# Fitting an antibody to the surface of ThiS

Let us begin with the surface that the antibody covered on ThiS, a thiamine biosynthesis protein from Saprospira grandis. It had a hydrophobic patch of strand residues and, beside it, a polar loop carrying a negative charge.

The target sequence was: MLQDSHTYAIKEPPKLLSSMPNAIQIFLNGQAMSCPQNYSLFQLLQQLKKENEGGLALALNQEVIPKALWANTFLKNQDQVLLITATQGG

The starting antibody Fv was: VH: EVQLVESGGGLVQPGGSLRLSCAASGFTDNNPFMHWVRQSPGKGLEWVARISANNEYIRYADSVKGRFTISADTSKNTAYLQMNSLRAEDTAIYYCSRRDQQFPLVLAYWGQGTLVTVSS VL: DIQMTQSPILLSASVGDRVTITCRASQDVEFFLAWYQQRTNGSPRLLIYSSSNLASGVPSRFSGSRSGTDFTLTISSLQPEDIADYYCQQGFMFPYTFGAGTKVEIK

In silico complex, binder last:
Amino acid sequence: MLQDSHTYAIKEPPKLLSSMPNAIQIFLNGQAMSCPQNYSLFQLLQQLKKENEGGLALALNQEVIPKALWANTFLKNQDQVLLITATQGG
Amino acid sequence: EVQLVESGGGLVQPGGSLRLSCAASGFTDNNPFMHWVRQSPGKGLEWVARISANNEYIRYADSVKGRFTISADTSKNTAYLQMNSLRAEDTAIYYCSRRDQQFPLVLAYWGQGTLVTVSS
Amino acid sequence: DIQMTQSPILLSASVGDRVTITCRASQDVEFFLAWYQQRTNGSPRLLIYSSSNLASGVPSRFSGSRSGTDFTLTISSLQPEDIADYYCQQGFMFPYTFGAGTKVEIK
Repeated sequence: MLQDSHTYAIKEPPKLLSSMPNAIQIFLNGQAMSCPQNYSLFQLLQQLKKENEGGLALALNQEVIPKALWANTFLKNQDQVLLITATQGG
Repeated sequence: EVQLVESGGGLVQPGGSLRLSCAASGFTDNNPFMHWVRQSPGKGLEWVARISANNEYIRYADSVKGRFTISADTSKNTAYLQMNSLRAEDTAIYYCSRRDQQFPLVLAYWGQGTLVTVSS
Repeated sequence: DIQMTQSPILLSASVGDRVTITCRASQDVEFFLAWYQQRTNGSPRLLIYSSSNLASGVPSRFSGSRSGTDFTLTISSLQPEDIADYYCQQGFMFPYTFGAGTKVEIK
């Protein structure tokens, strides 16, 4: 069984977000998206409506970020984020 | 088809230097992470270092920090491990390894290994 | 560093036997546990990733499971080509660490 690797696409951003000159580009499961400068991993999950979903892991630039650190881990331009779901036993 | 080929191993005296290469072919990922893992009879498998293709995200095992330098040349699809101030305990087969694009936190692909012997 | 304690060190079994190798992590590694096979003079070959997922091209007689920090590799019916060393590896935090290995042989 394959792990879900699809990115959760951000709808065309709200006018404010898309017009901010300090927006950064990140990659979520390989797909580019824009987000505000200094966004946390937790804020990214909130935007995706996944902050309360069990069985999730996040990796930032190929390093697992434990859930306790999501709110204090901040995204930088060109960061690679992997949203990983548990499939079985794991 | 993915292939990884290590080279540059050999016999060297303590305090000496070697540079290992890991040539990759068949990759479609534009920003792979490359790892070095070594294997010795005394310590078994030991992770050594990791680098992103853009040289931005680097990690070292404490046992090699300050002596080894990992680097990558995207134009040649090659990662390097510069090993300085070599010690007898650095004697090992050195493998390069890379993640599976489908599940990126797994060392799925391994080369054949290159032997480094540090001995007087 | 997360220590991976693997047992047994040596396993002798007959063709057709069910074989079980265990690996215990010294702290929580979530599901980030892989199993590798290494034949004599060969490189490590990925068997199981994320504790229980079978890697591509690996025979279905191999399986993995997790209970907390205890992980198990099972070969449901041992074959002669399964003579090898087997290693677990955690990928949860750097440095990645490996078990000391289990040598599997046919008696």

Numbering ran sequentially along each chain. Every structure and binding effect here was computed, and none was measured. Each mutant was compared with the parent sequence, meaning the best design up to that point.

## Heavy-chain N31S + light-chain F31N

Heavy-chain N31 grazed target Q80, while light-chain F31 lay against target A57, I84 and A86. The modelled interaction got weaker. The heavy-chain serine still grazed Q80, but the light-chain asparagine only brushed A86, and the antibody shifted. Losing the ring's hydrophobic cover was the likelier cause, although neither substitution was tested alone.

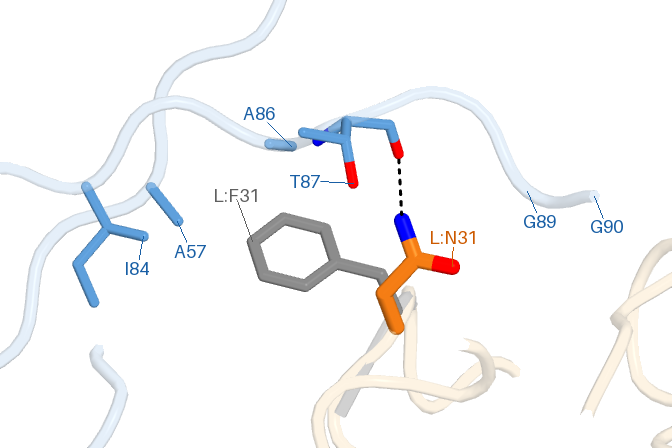
Light-chain F31N near target A57, I84 and A86, with the old side chain gray, the new one orange and target residues blue. The close-ups each come from a single predicted structure, whose polar contacts are dashed; the discussion ignores those that don't recur across predictions.

## Heavy-chain F33R

This phenylalanine rested on N61 and Q62 in the target's polar loop. Arginine was predicted to diminish binding. It hardly reached Q62, and the pose moved. A flat ring probably suited these amide side chains better than a flexible, charged group.

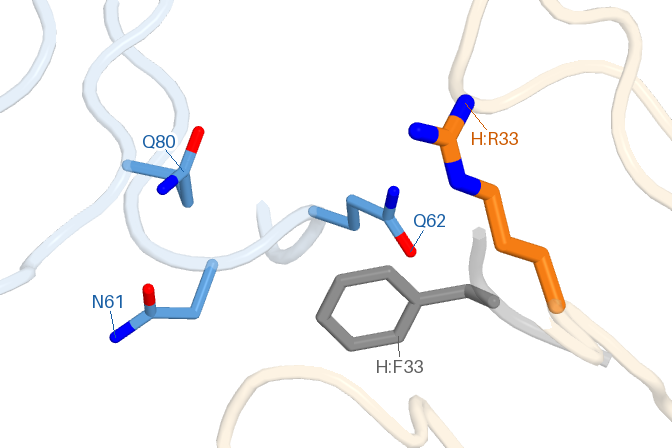
Heavy-chain F33R with target N61, Q62 and Q80.

## Light-chain E30F + F31Y + S50N

In the light chain, E30 skimmed target A57, F31 covered the hydrophobic patch, and S50 had no steady contact. The calculation strongly disfavored this mutant. It yielded no reliable pose, so the contacts could not explain the result.

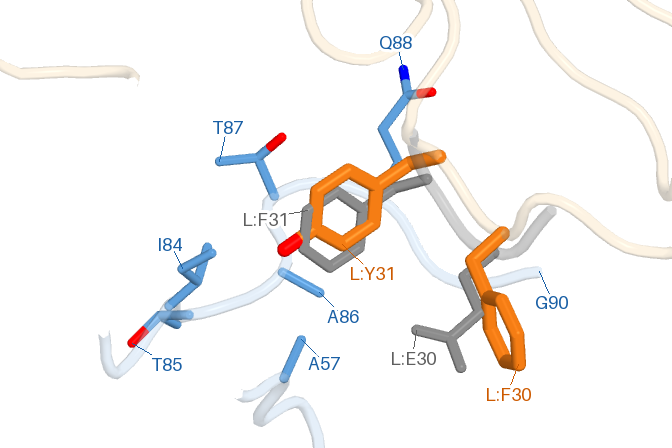
Light-chain E30F + F31Y with target A57, I84, T85 and A86.

## Heavy-chain P104S

Here the proline, in CDR-H3, leaned on target L82. Serine was predicted to be advantageous and entered the parent sequence. It made no lasting contact itself, so the gain may have come from freeing the loop's backbone.

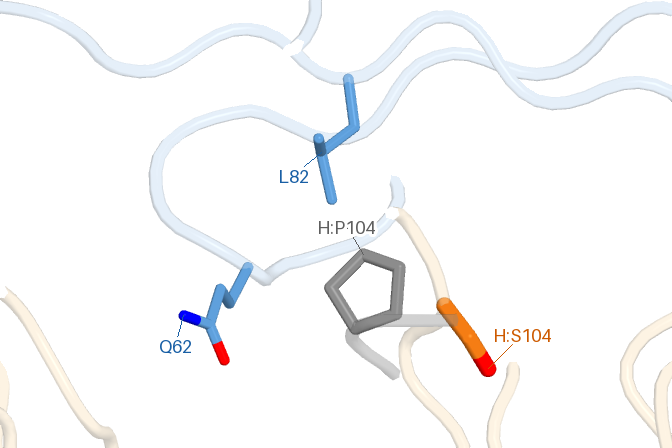
Heavy-chain P104S with target Q62 and L82.

## Heavy-chain Q101V + V106S

Neither of these CDR-H3 residues touched the target consistently. The modelled interface improved, and both substitutions were kept. The new side chains also stayed clear, while heavy-chain F33 picked up packing on target N61. An indirect effect on loop shape was plausible, but I could not assign it to either substitution.

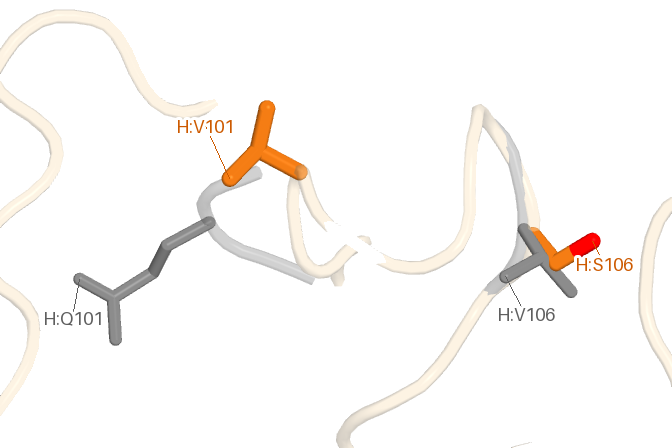
Heavy-chain Q101V + V106S, with no target residue close enough to draw.

## Light-chain F31H

In this parent sequence, F31 spanned target A57, I84, T85 and A86. Histidine was predicted to be severely damaging. It retained only A86, and heavy-chain L105 came off target I84. The patch apparently needed a larger, less polar ring.

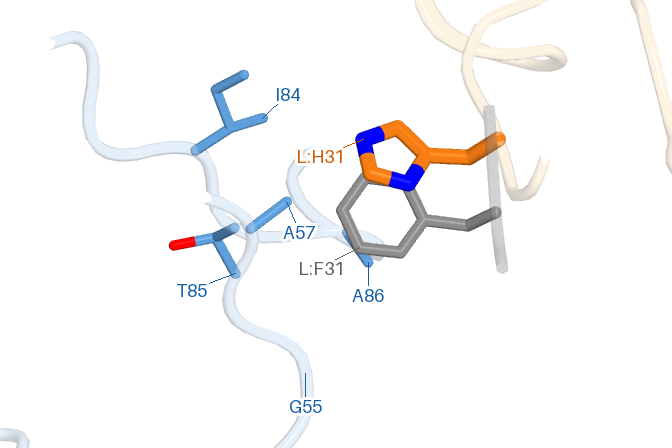
Light-chain F31H with target A57, I84, T85 and A86.

## Heavy-chain R50V + Y57H + light-chain E30Q

Heavy-chain R50 formed a salt bridge with target E63, and Y57 packed and hydrogen-bonded against target N61. Light-chain E30 grazed target A57. The modelled interface deteriorated sharply, and the pose shifted. Histidine preserved the N61 contacts, whereas valine and glutamine had no steady partner. I suspected the lost charge pair most, though it was not isolated.

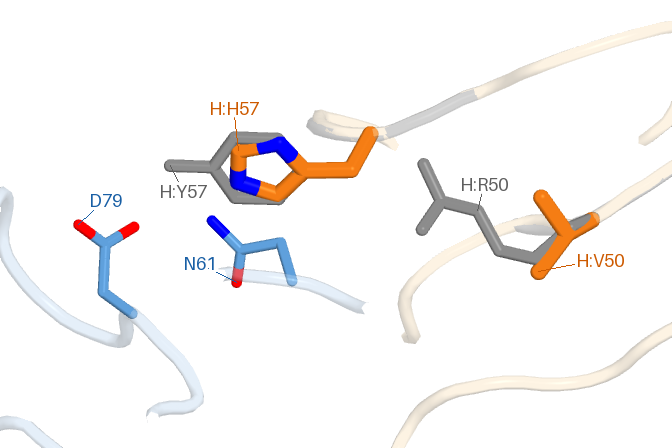
Heavy-chain R50V + Y57H with target N61 and D79, the old binder laid onto the new pose.

## Heavy-chain R50G + R59Y + light-chain F92I

Both heavy-chain arginines paired with target E63, and light-chain F92 sat on target V64 and P66. This mutant was predicted to diminish binding greatly. Glycine made no contact, tyrosine offered E63 a hydrogen bond, and isoleucine held only P66 as the antibody moved. Removing the positive charges around E63 could have hurt, but so could the isoleucine.

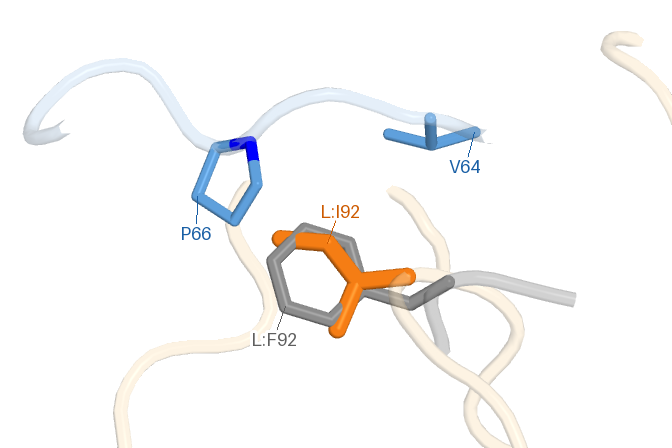
Light-chain F92I with target V64 and P66.

## Light-chain F92I

Now consider that substitution alone, replacing the ring that lay on target V64 and P66. The modelled interaction got much weaker. Isoleucine still reached both residues, yet heavy-chain Y57 and R99 lost hydrogen bonds to target N61 and Q62, respectively, although R99 found the Q62 backbone. In this parent sequence, the ring may have helped align the heavy chain with the polar loop.

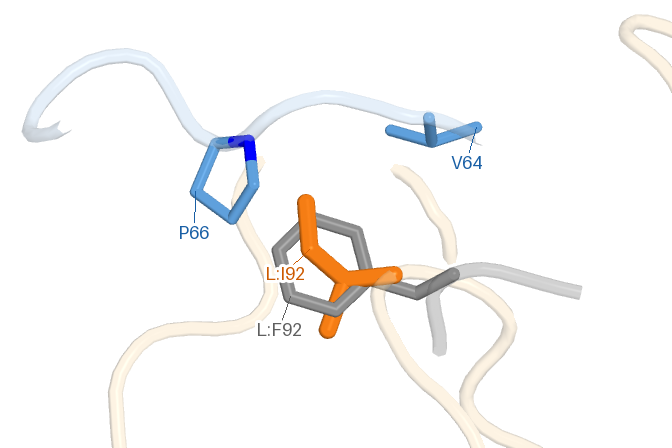
Light-chain F92I alone, with target V64 and P66.

## Light-chain N53R

This asparagine hydrogen-bonded to the backbone of target A86 and Q88 and nestled against T87. Arginine was disfavored by the calculation. It bonded to T87 but gave up the backbone interactions, which a short amide was probably better placed to make.

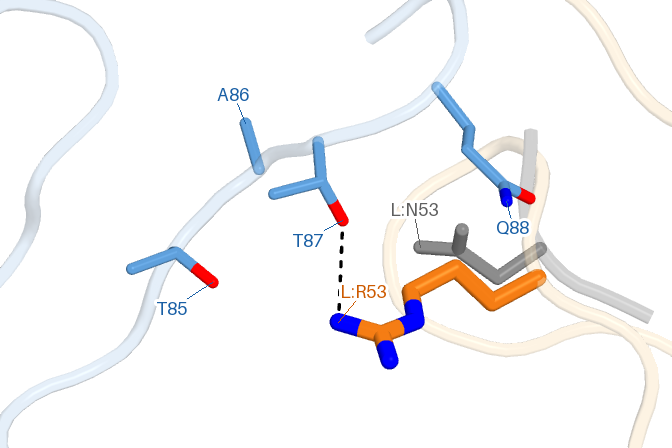
Light-chain N53R with target A86, T87 and Q88.

## Light-chain N53R + F92I

Together, these replaced the amide on the target's A86 to Q88 stretch and the ring on its V64 and P66. The combination was predicted to be highly damaging. Arginine again bonded to T87, isoleucine kept only P66, and heavy-chain L105 left target I84. Evidently neither substitution compensated for the other.

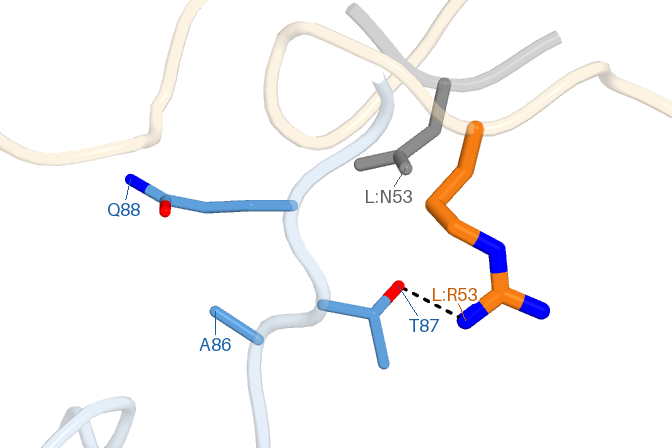
Light-chain N53R with target A86, T87 and Q88.

## Heavy-chain R99T + light-chain F32I + F92I

Heavy-chain R99 packed and hydrogen-bonded against target Q62. Light-chain F32 touched target A57, V64 and I84, and F92 touched V64 and P66. The calculation favored this mutant, which became the parent sequence.

Threonine stayed on Q62, while I32 held I84 and I92 held V64. Elsewhere, heavy-chain E56 gained a salt bridge with target K76, and heavy-chain V101 reached target N29 and L82. Perhaps shrinking these side chains together let the antibody settle differently. The lesson was context, since F92I alone had been strongly disfavored.

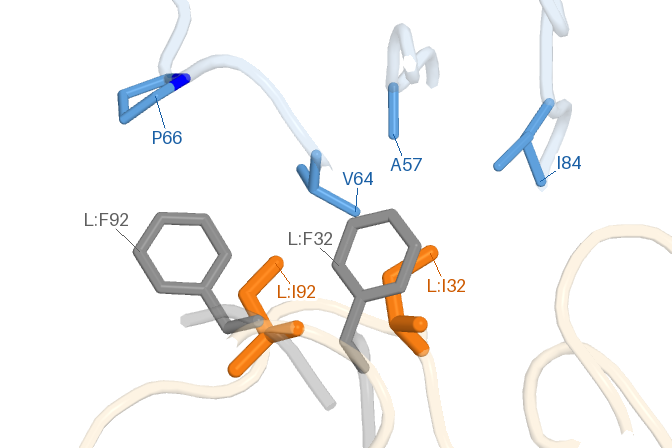
Light-chain F32I + F92I with target A57, V64, P66 and I84.

## Heavy-chain N30S + V101P + S104P

Heavy-chain N30 had no steady contact, V101 lay on target N29 and L82, and S104 now met target I84. The substitutions were predicted to be tolerated, without gain, and were not kept. S30 stayed clear, P101 traded L82 for target G30, and P104 retained I84. So proline at 104 seemed acceptable in this setting.

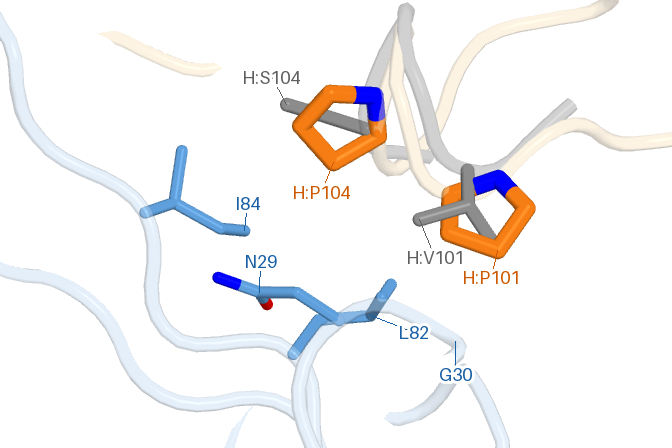
Heavy-chain V101P + S104P with target N29, G30, L82 and I84.

## Heavy-chain F33Y + light-chain N53R

Heavy-chain F33 still covered target N61 and Q62, but light-chain N53 now only skimmed target T85 and T87. The modelled interaction was essentially unchanged, and the parent sequence stood. Tyrosine preserved the ring's packing, and arginine hydrogen-bonded to T85. This time, arginine presumably had less to disrupt.

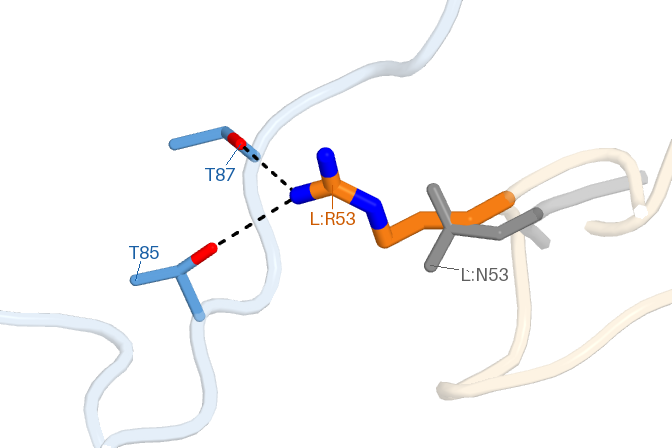
Light-chain N53R with target T85 and T87.

## Heavy-chain F103Y + light-chain G91S

Heavy-chain F103 had no regular target partner, and light-chain G91 just brushed target V64. The calculation was indifferent, so neither substitution was retained. Tyrosine stayed off the target and serine still brushed V64, consistent with marginal roles.

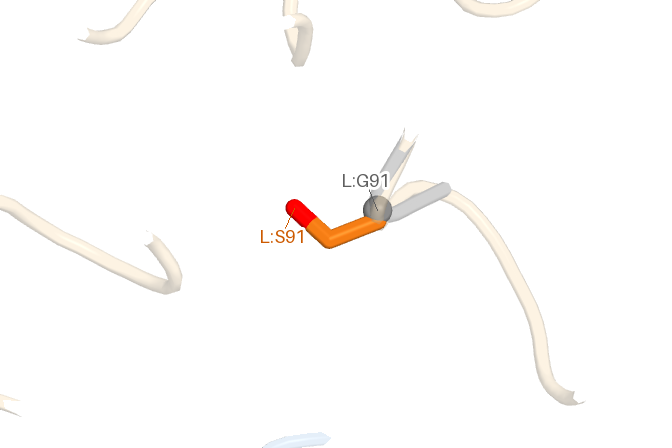
Light-chain G91S, the old binder laid onto the new pose, with no target residue close enough to draw.

## What this target wanted

The best design carried heavy-chain R99T + Q101V + P104S + V106S and light-chain F32I + F92I. It had a confidently modelled interface and was predicted to bind far better than the start.

Its sequence was: VH: EVQLVESGGGLVQPGGSLRLSCAASGFTDNNPFMHWVRQSPGKGLEWVARISANNEYIRYADSVKGRFTISADTSKNTAYLQMNSLRAEDTAIYYCSRTDVQFSLSLAYWGQGTLVTVSS VL: DIQMTQSPILLSASVGDRVTITCRASQDVEFILAWYQQRTNGSPRLLIYSSSNLASGVPSRFSGSRSGTDFTLTISSLQPEDIADYYCQQGIMFPYTFGAGTKVEIK

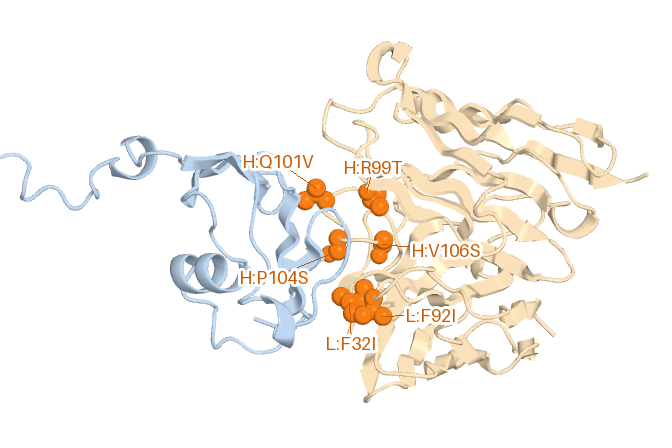
The final complex, with the target pale blue, the binder pale orange and side chains that differ from the start as orange spheres.

The predictions favored nonpolar cover over the target's strands. Light-chain F31 spread across target A57, I84 and A86, supported by heavy-chain V101 and L105 around target L82 and light-chain I32 and I92 on target I84 and V64.

At the polar loop, they favored an aromatic ring at heavy-chain 33 against target N61 and Q62, a hydrogen-bonding ring at heavy-chain 57, and arginines at heavy-chain 50 and 59 facing target E63. Nearby, heavy-chain E56 complemented target K76.

What they argued against was a polar residue at light-chain 31, arginine at heavy-chain 33, and, less directly, removing the charges around target E63. Light-chain N53 was worth keeping when it gripped the target backbone, and light-chain F92I was favored only alongside heavy-chain R99T and light-chain F32I.